The target was a KTSC domain-containing protein, and the sequence used may represent just one of its domains. Its binding site combined an aromatic patch with a rim of acidic side chains.

Target sequence: MEYRDVSSSNIRSIGYDFETSTLEIIFLSGPRYAYYDFPESLWFEFDGAESHGKFFHAHIKGHFREAQVG

Starting binder, an 87-residue helical miniprotein: SEKKRKRIYAMGARQVKRLKRMIKKYNLNELYPKLQELQEVLKKLENEKDPGKYKELKDEFFDFFAEILKEVKRRKKEKEEEENLFQ

This is the structural model for those sequences.
Amino acid sequence: MEYRDVSSSNIRSIGYDFETSTLEIIFLSGPRYAYYDFPESLWFEFDGAESHGKFFHAHIKGHFREAQVG
Amino acid sequence: SEKKRKRIYAMGARQVKRLKRMIKKYNLNELYPKLQELQEVLKKLENEKDPGKYKELKDEFFDFFAEILKEVKRRKKEKEEEENLFQ
């Protein structure tokens, strides 16, 4: 998984695996979460979002099967 | 706005780079012409000032990206099946 750091008060880095359709988020608080069956189109919007924190809460949190993976 | 356009261009460029790495990783040299076409759409998107045409180019970029990615996955599977026949 390739991660990129973002400028956010809550998110340290984000990554996406096109082969498994899995989003991963590393939070500034430490935990790493995986979000499954995450569409490529939504990944593009998230990666290019003005505010990754606002986007996460509006469109990702609670919308996908998730697991803490680190 | 100019900031939004720069953000979208940067995001698009990151996705093209990742697609290129996948094509190289799986030796899918036949897909480089399509990758080049995708890069040309991104270049047009960077310079487009008209909001209507900009939206059309943006939709074209992501639709074309998805098409190429689907082909990468298909060709990867075919190559893996060929390798298994010679094991």

Target F18, W43 and F44 formed the patch, bordered by E2, E19, E40, E45 and D47. The binder met this surface with helices 1 and 3. All structures and outcomes were computed rather than measured, with each swap's effect inferred from a predicted interface. Every variant was made from, and compared with, the best design so far, called the parent.

## Variant 1: R21K

With R21K, the binder was predicted to hold the target more tightly. Both arginine and lysine at this helix 1 position formed a salt bridge with target E2, so the contacts did not explain the gain. The swap was carried forward.

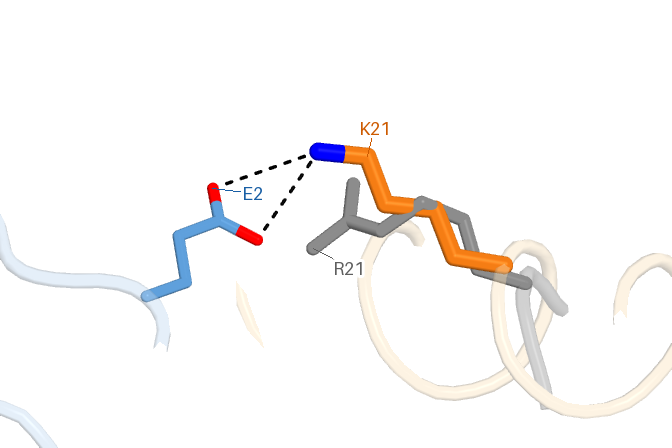
R21K beside target E2, with the old side chain gray, the new one orange and target residues blue. Dashes in these pictures mark polar contacts in a single prediction; the text follows the consensus of the predictions, so the two can differ.

## Variant 2: R14S/F65V/A66P

The modelled interaction of R14S/F65V/A66P lost much of the parent's strength, and no reliable pose emerged. Binder R14 had paired with target D47, while binder F65 had covered target F18 and F44. Losing the charge, shrinking the hydrophobic side chain or disrupting helix 3 with proline could each have contributed.

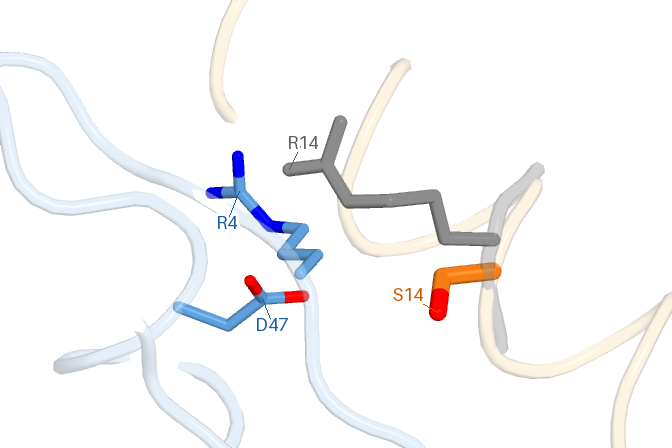
R14S laid onto the parent's pose, near target R4 and D47.

## Variant 3: R7K/M11V/R14Y/Q15F

The prediction for R7K/M11V/R14Y/Q15F was a large loss in affinity. These helix 1 positions had supplied hydrogen bonds to target W43, D47 and the G48 backbone, a salt bridge to D47 and packing against F44. The variant could not be placed with confidence, and no single swap could be blamed.

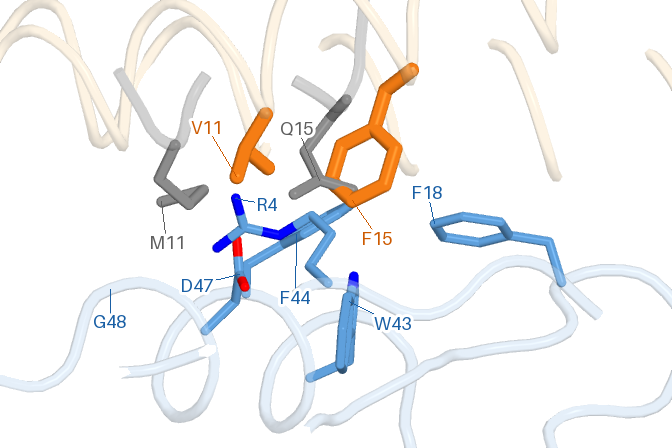
Q15F and M11V among target W43, F44, D47 and G48.

## Variant 4: M22L/F62A/L69I

With M22L/F62A/L69I, binding was predicted to be far looser, with no dependable pose. Binder M22, F62 and L69 had rested against target E19, F44 and F18, respectively. Removing the ring at 62 was the most drastic change chemically, though the two milder swaps may also have mattered.

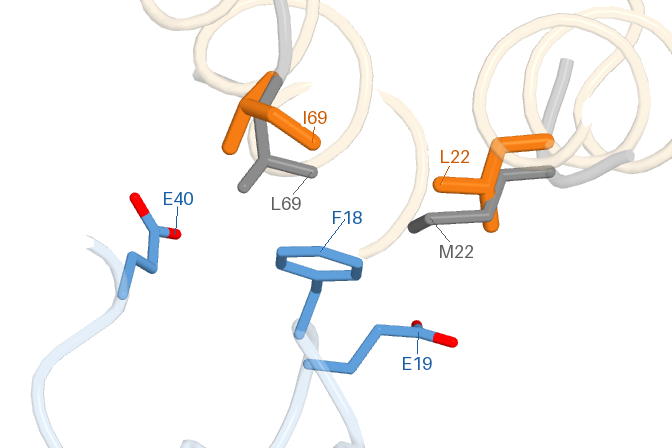
L69I and M22L overlaid on the parent's pose, with target F18, E19 and E40.

## Variant 5: A66S

The computed interaction of A66S gained strength over the parent. Alanine on helix 3 had only grazed target E40, whereas serine formed a hydrogen bond to it. The hydroxyl probably helped by giving the carboxylate a partner while adding little bulk. This variant became the parent.

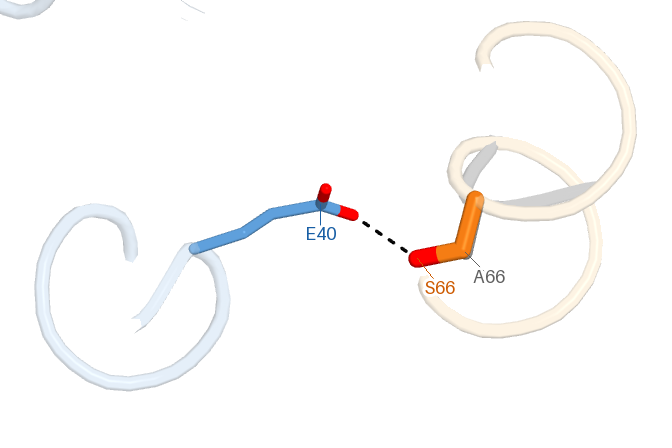
A66S next to target E40.

## Variant 6: Q15M/I23V/F62L/D63S

For Q15M/I23V/F62L/D63S, the expected result was a steep drop in affinity. Binder M15 and L62 still touched target F44, but methionine lacked glutamine's hydrogen bonds to target W43 and D47. Binder positions 23 and 63 made no lasting contact before or after, leaving those lost bonds as a plausible cause.

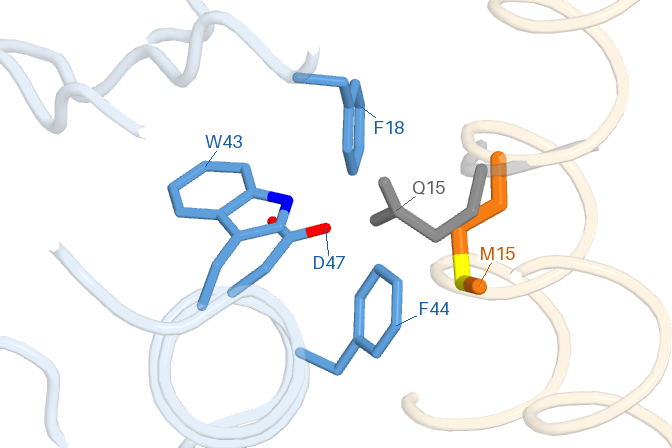
Q15M with target F18, W43, F44 and D47.

## Variant 7: R18K/K21L/L69F

The R18K/K21L/L69F binder was modelled as binding much more loosely, and its placement was uncertain. Binder R18 and K21 had both formed salt bridges with target E2, and R18 also bonded to the target Y16 backbone. Leucine removed one charge, lysine offered fewer hydrogen bonds, and phenylalanine at 69 may have crowded target F18.

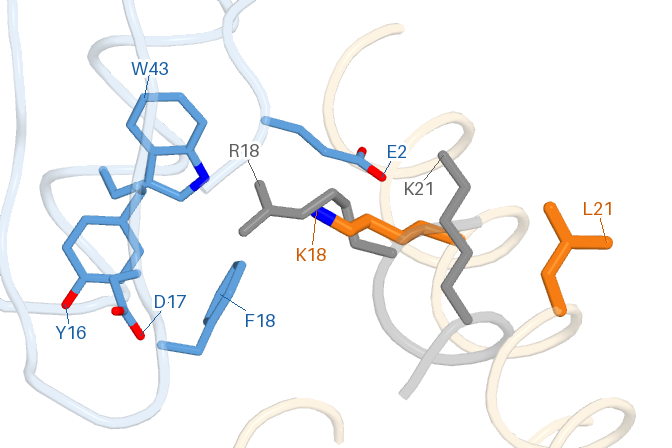
R18K and K21L near target E2, Y16 and F18.

## Variant 8: Q15F/R18Y/K73R

The predicted interaction of Q15F/R18Y/K73R was far weaker than the parent's, without a convincing pose. Rings replaced two helix 1 side chains that had made polar contacts with target W43, D47, E2 and Y16. On helix 3, arginine kept the charge of K73, which had bonded to the target F18 backbone. The effects could not be separated.

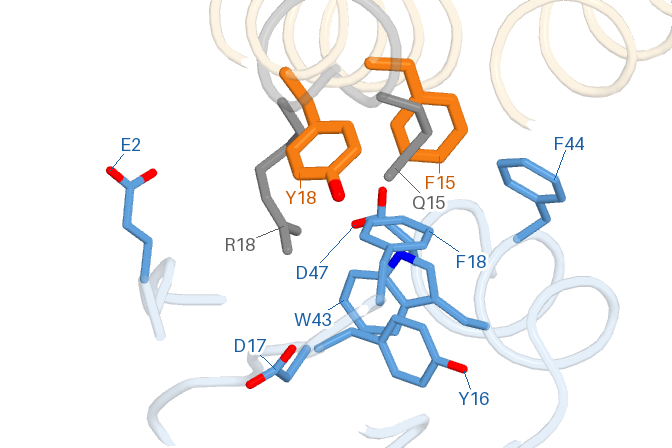
Q15F and R18Y with target E2, Y16, F18, W43, F44 and D47.

## Variant 9: Y26M/F65A/S66K/K76G

For Y26M/F65A/S66K/K76G, the calculation pointed to a large loss in affinity and gave no trustworthy pose. Binder Y26 and K76 had held target E19 through a hydrogen bond and a salt bridge. Both groups were removed, along with the binder's F65 ring over the aromatic patch and its serine partner for target E40.

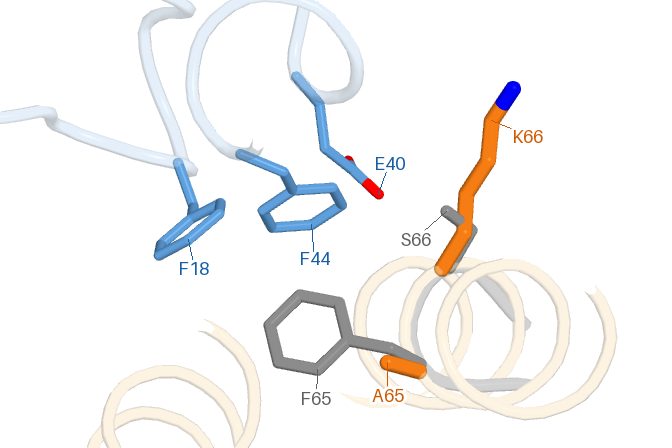
F65A and S66K placed on the parent's pose, beside target F18, E40 and F44.

## Variant 10: Q15M

With Q15M alone, the binder was predicted to hold the target far more loosely, and no clear pose remained. This isolated position 15. In this parent, glutamine's hydrogen bonds to target W43 and D47 apparently supplied something that methionine's hydrophobic surface could not replace.

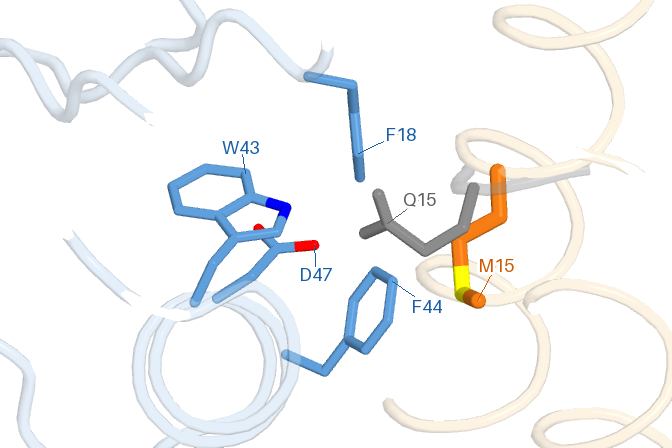
Q15M facing target F18, W43, F44 and D47.

## Variant 11: R7W/R18M/S66Q

The modelled interaction of R7W/R18M/S66Q weakened sharply, leaving the pose unresolved. Binder R7 and R18 had bonded to the target backbone at G48 and Y16, and replacing them also removed two positive charges facing an acidic surface. Glutamine may have been too long to mimic serine's bond to target E40.

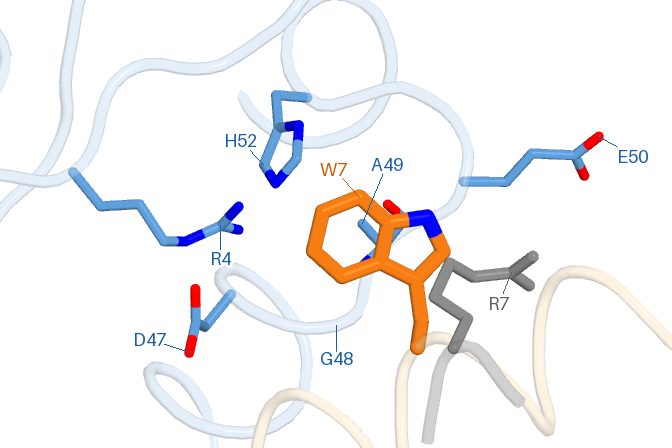
R7W laid onto the parent's pose, near target D47, G48, A49 and E50.

## Variant 12: M11Q/Q15F/R18A/F62L

The forecast for M11Q/Q15F/R18A/F62L was much lower affinity. Binder Q11 gained hydrogen bonds to target D47 and the F44 backbone, binder F15 reached all three patch aromatics, and L62 stayed on target F44. However, the polar contacts of binder Q15 and R18 disappeared, R7 left target E50, and F65 left target F44. The new contacts evidently did not cover the cost.

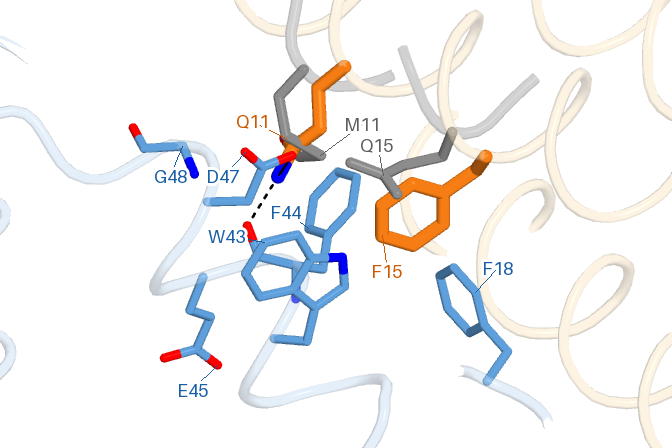
M11Q and Q15F against target F18, W43, F44 and D47.

## Variant 13: R18W

With R18W, predicted binding was far looser, and the binder had no well-defined position. Arginine had paired with target E2, bonded to the target Y16 backbone and leaned on target F18. The rigid indole may have fitted poorly there, although one swap could not separate added bulk from lost polar contacts.

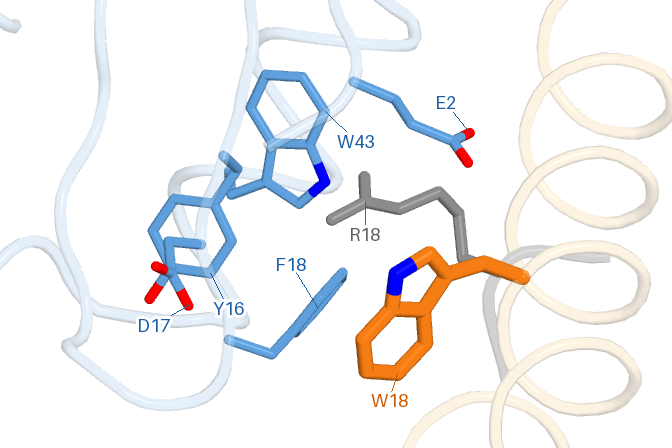
R18W beside target E2, Y16, F18 and W43.

## Variant 14: R7Q/Q15R/R18L/L69Y

The computed interaction of R7Q/Q15R/R18L/L69Y lost a great deal of strength, and the binder shifted. Its R15, L18 and Y69 all touched target F44, and its K25 and K73 gained salt bridges to target E19 and E40. Meanwhile, binder position 7 disengaged, M11 left target F44 and D47, and M22 left target E19. Extra salt bridges seemingly could not offset the rearrangement.

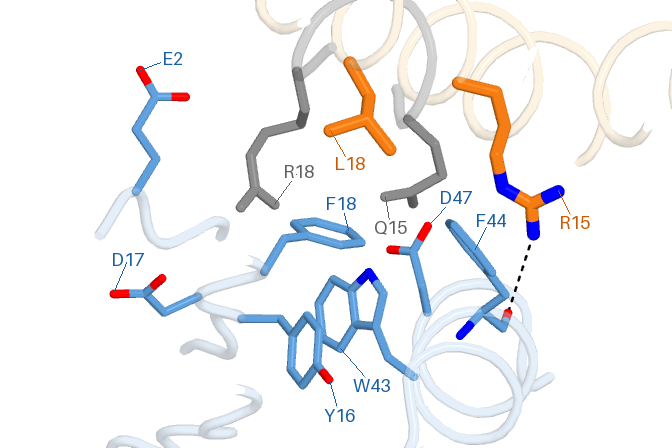
R18L and Q15R with target E2, F18, W43, F44 and D47.

## Variant 15: M11S/Q15M/F62L

The prediction for M11S/Q15M/F62L was a gain in affinity, making it the new parent. Binder S11 formed hydrogen bonds to target D47 and the F44 backbone, while binder M15 spread across target F18, W43 and F44. Binder L62 touched target S41 and F44. Elsewhere, binder I8 and F61 met target F44 as F65 withdrew from it, and binder K58 paired with target E45.

Q15M had fared badly alone, and also alongside F62L in variant 6. One reading is that serine took over bonding to target D47 and made room, freeing position 15 to be hydrophobic. M11S was never tested alone, so the gain belonged to the combination.

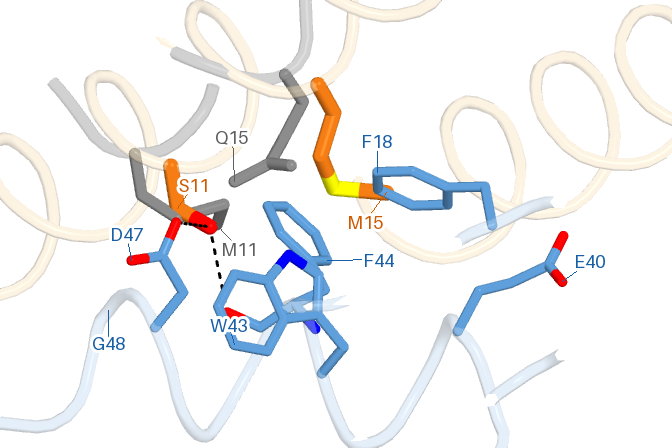
Q15M and M11S among target F18, W43, F44 and D47.

## Variant 16: S11V/R14I/R18H/F65K

The S11V/R14I/R18H/F65K binder was expected to bind much more loosely, and it yielded no credible pose. Valine and isoleucine removed both polar partners of target D47, histidine shortened the reach toward target E2, and lysine put a charge where a ring had met target F18.

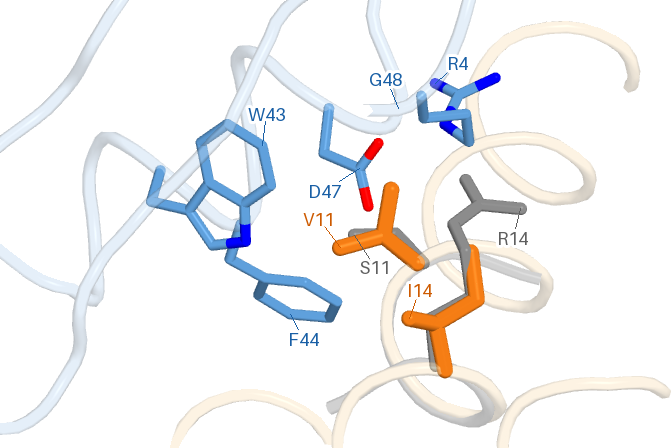
S11V and R14I overlaid on the parent's pose, with target R4, F44 and D47.

## Variant 17: R14E

The modelled interaction of R14E was much weaker than the parent's. Arginine had formed a salt bridge with target D47 despite lying against positively charged target R4. Glutamate lost that bridge and sat near acidic target E2. Binder S11 also lost its backbone hydrogen bond, and binder R18 its salt bridge, suggesting that the charge reversal unsettled neighbouring contacts.

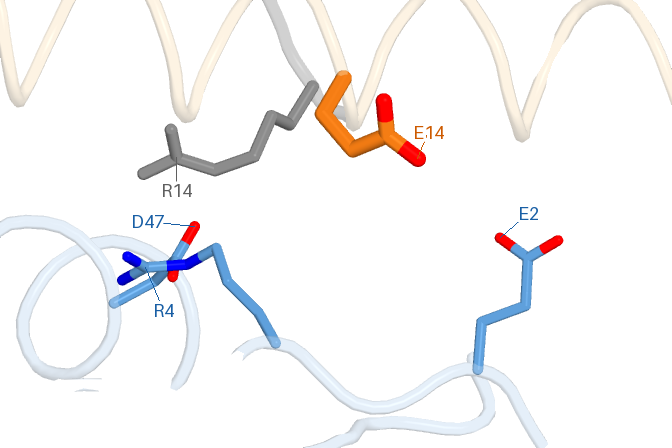
R14E near target E2, R4 and D47.

## Variant 18: I8V/R18E/P33K/D59A

For I8V/R18E/P33K/D59A, the calculation indicated a gain in affinity, and all four swaps were kept. Binder V8 still touched target F44, while binder positions 33 and 59 had no consistent target contact. Binder E18 stayed against target F18 but gave up arginine's polar bonds and lay near the like charge of target E2. These contacts did not explain the gain, though they showed that arginine at 18 was dispensable in this combination.

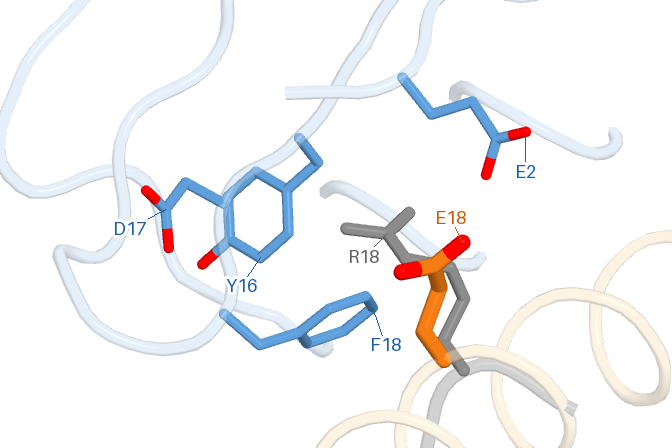
R18E with target E2, Y16, D17 and F18.

## Variant 19: S11F/F61V/K73I

With S11F/F61V/K73I, binding was predicted to be far looser, and the pose was indeterminate. Phenylalanine could not reproduce serine's hydrogen bonds and may have been too large. The other swaps removed a ring that had touched target F44 and an amine that had bonded to the target F18 backbone.

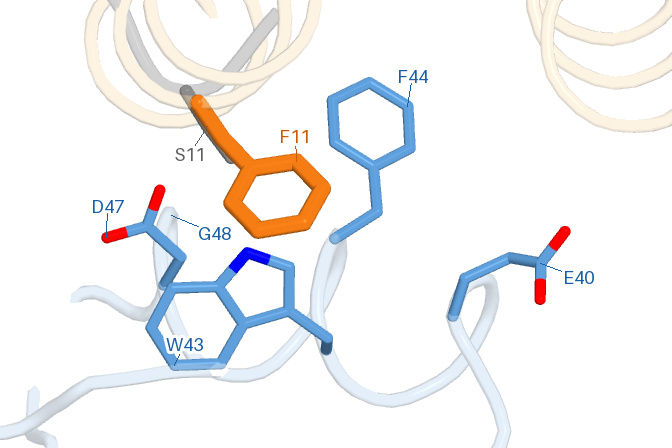
S11F placed on the parent's pose, beside target W43, F44, D47 and G48.

## The resulting design

Variant 18 was the best overall, with predicted binding far better than the start. It carried I8V/M11S/Q15M/R18E/R21K/P33K/D59A/F62L/A66S, and its interface was modelled with confidence.

Final sequence: SEKKRKRVYASGARMVKELKKMIKKYNLNELYKKLQELQEVLKKLENEKDPGKYKELKAEFLDFFSEILKEVKRRKKEKEEEENLFQ

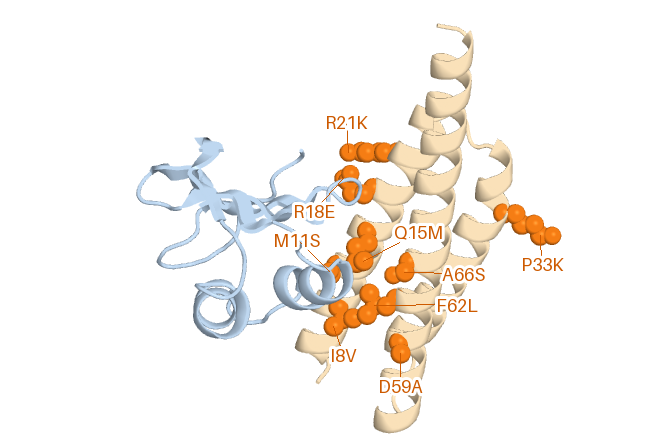
The final complex, with the target pale blue, the binder pale orange and side chains that differ from the start as orange spheres.

The predictions favored hydrophobic cover for the target's aromatic patch. Binder M15 spanned all three rings, binder V8, F61 and L62 surrounded target F44, and binder F65 and L69 covered target F18.

Around that core, they favored small hydrogen-bond donors and positive charges. Binder S11 and R14 engaged target D47, S66 met target E40, K21 met target E2, and K58 met target E45. Binder Y26 and K76 held target E19, while binder R7 and K73 bonded to the target backbone. Single swaps supported lysine at 21, serine at 66 and arginine over glutamate at 14; most other assignments rested on contacts and grouped swaps.

The predictions argued against an acid at binder position 14, tryptophan at 18, and stripping several polar contacts from the rim together. Binder positions 11 and 15 were best treated as a pair: methionine at 15 was favored only alongside leucine at 62 and a small serine at 11 that kept a hydrogen bond to target D47.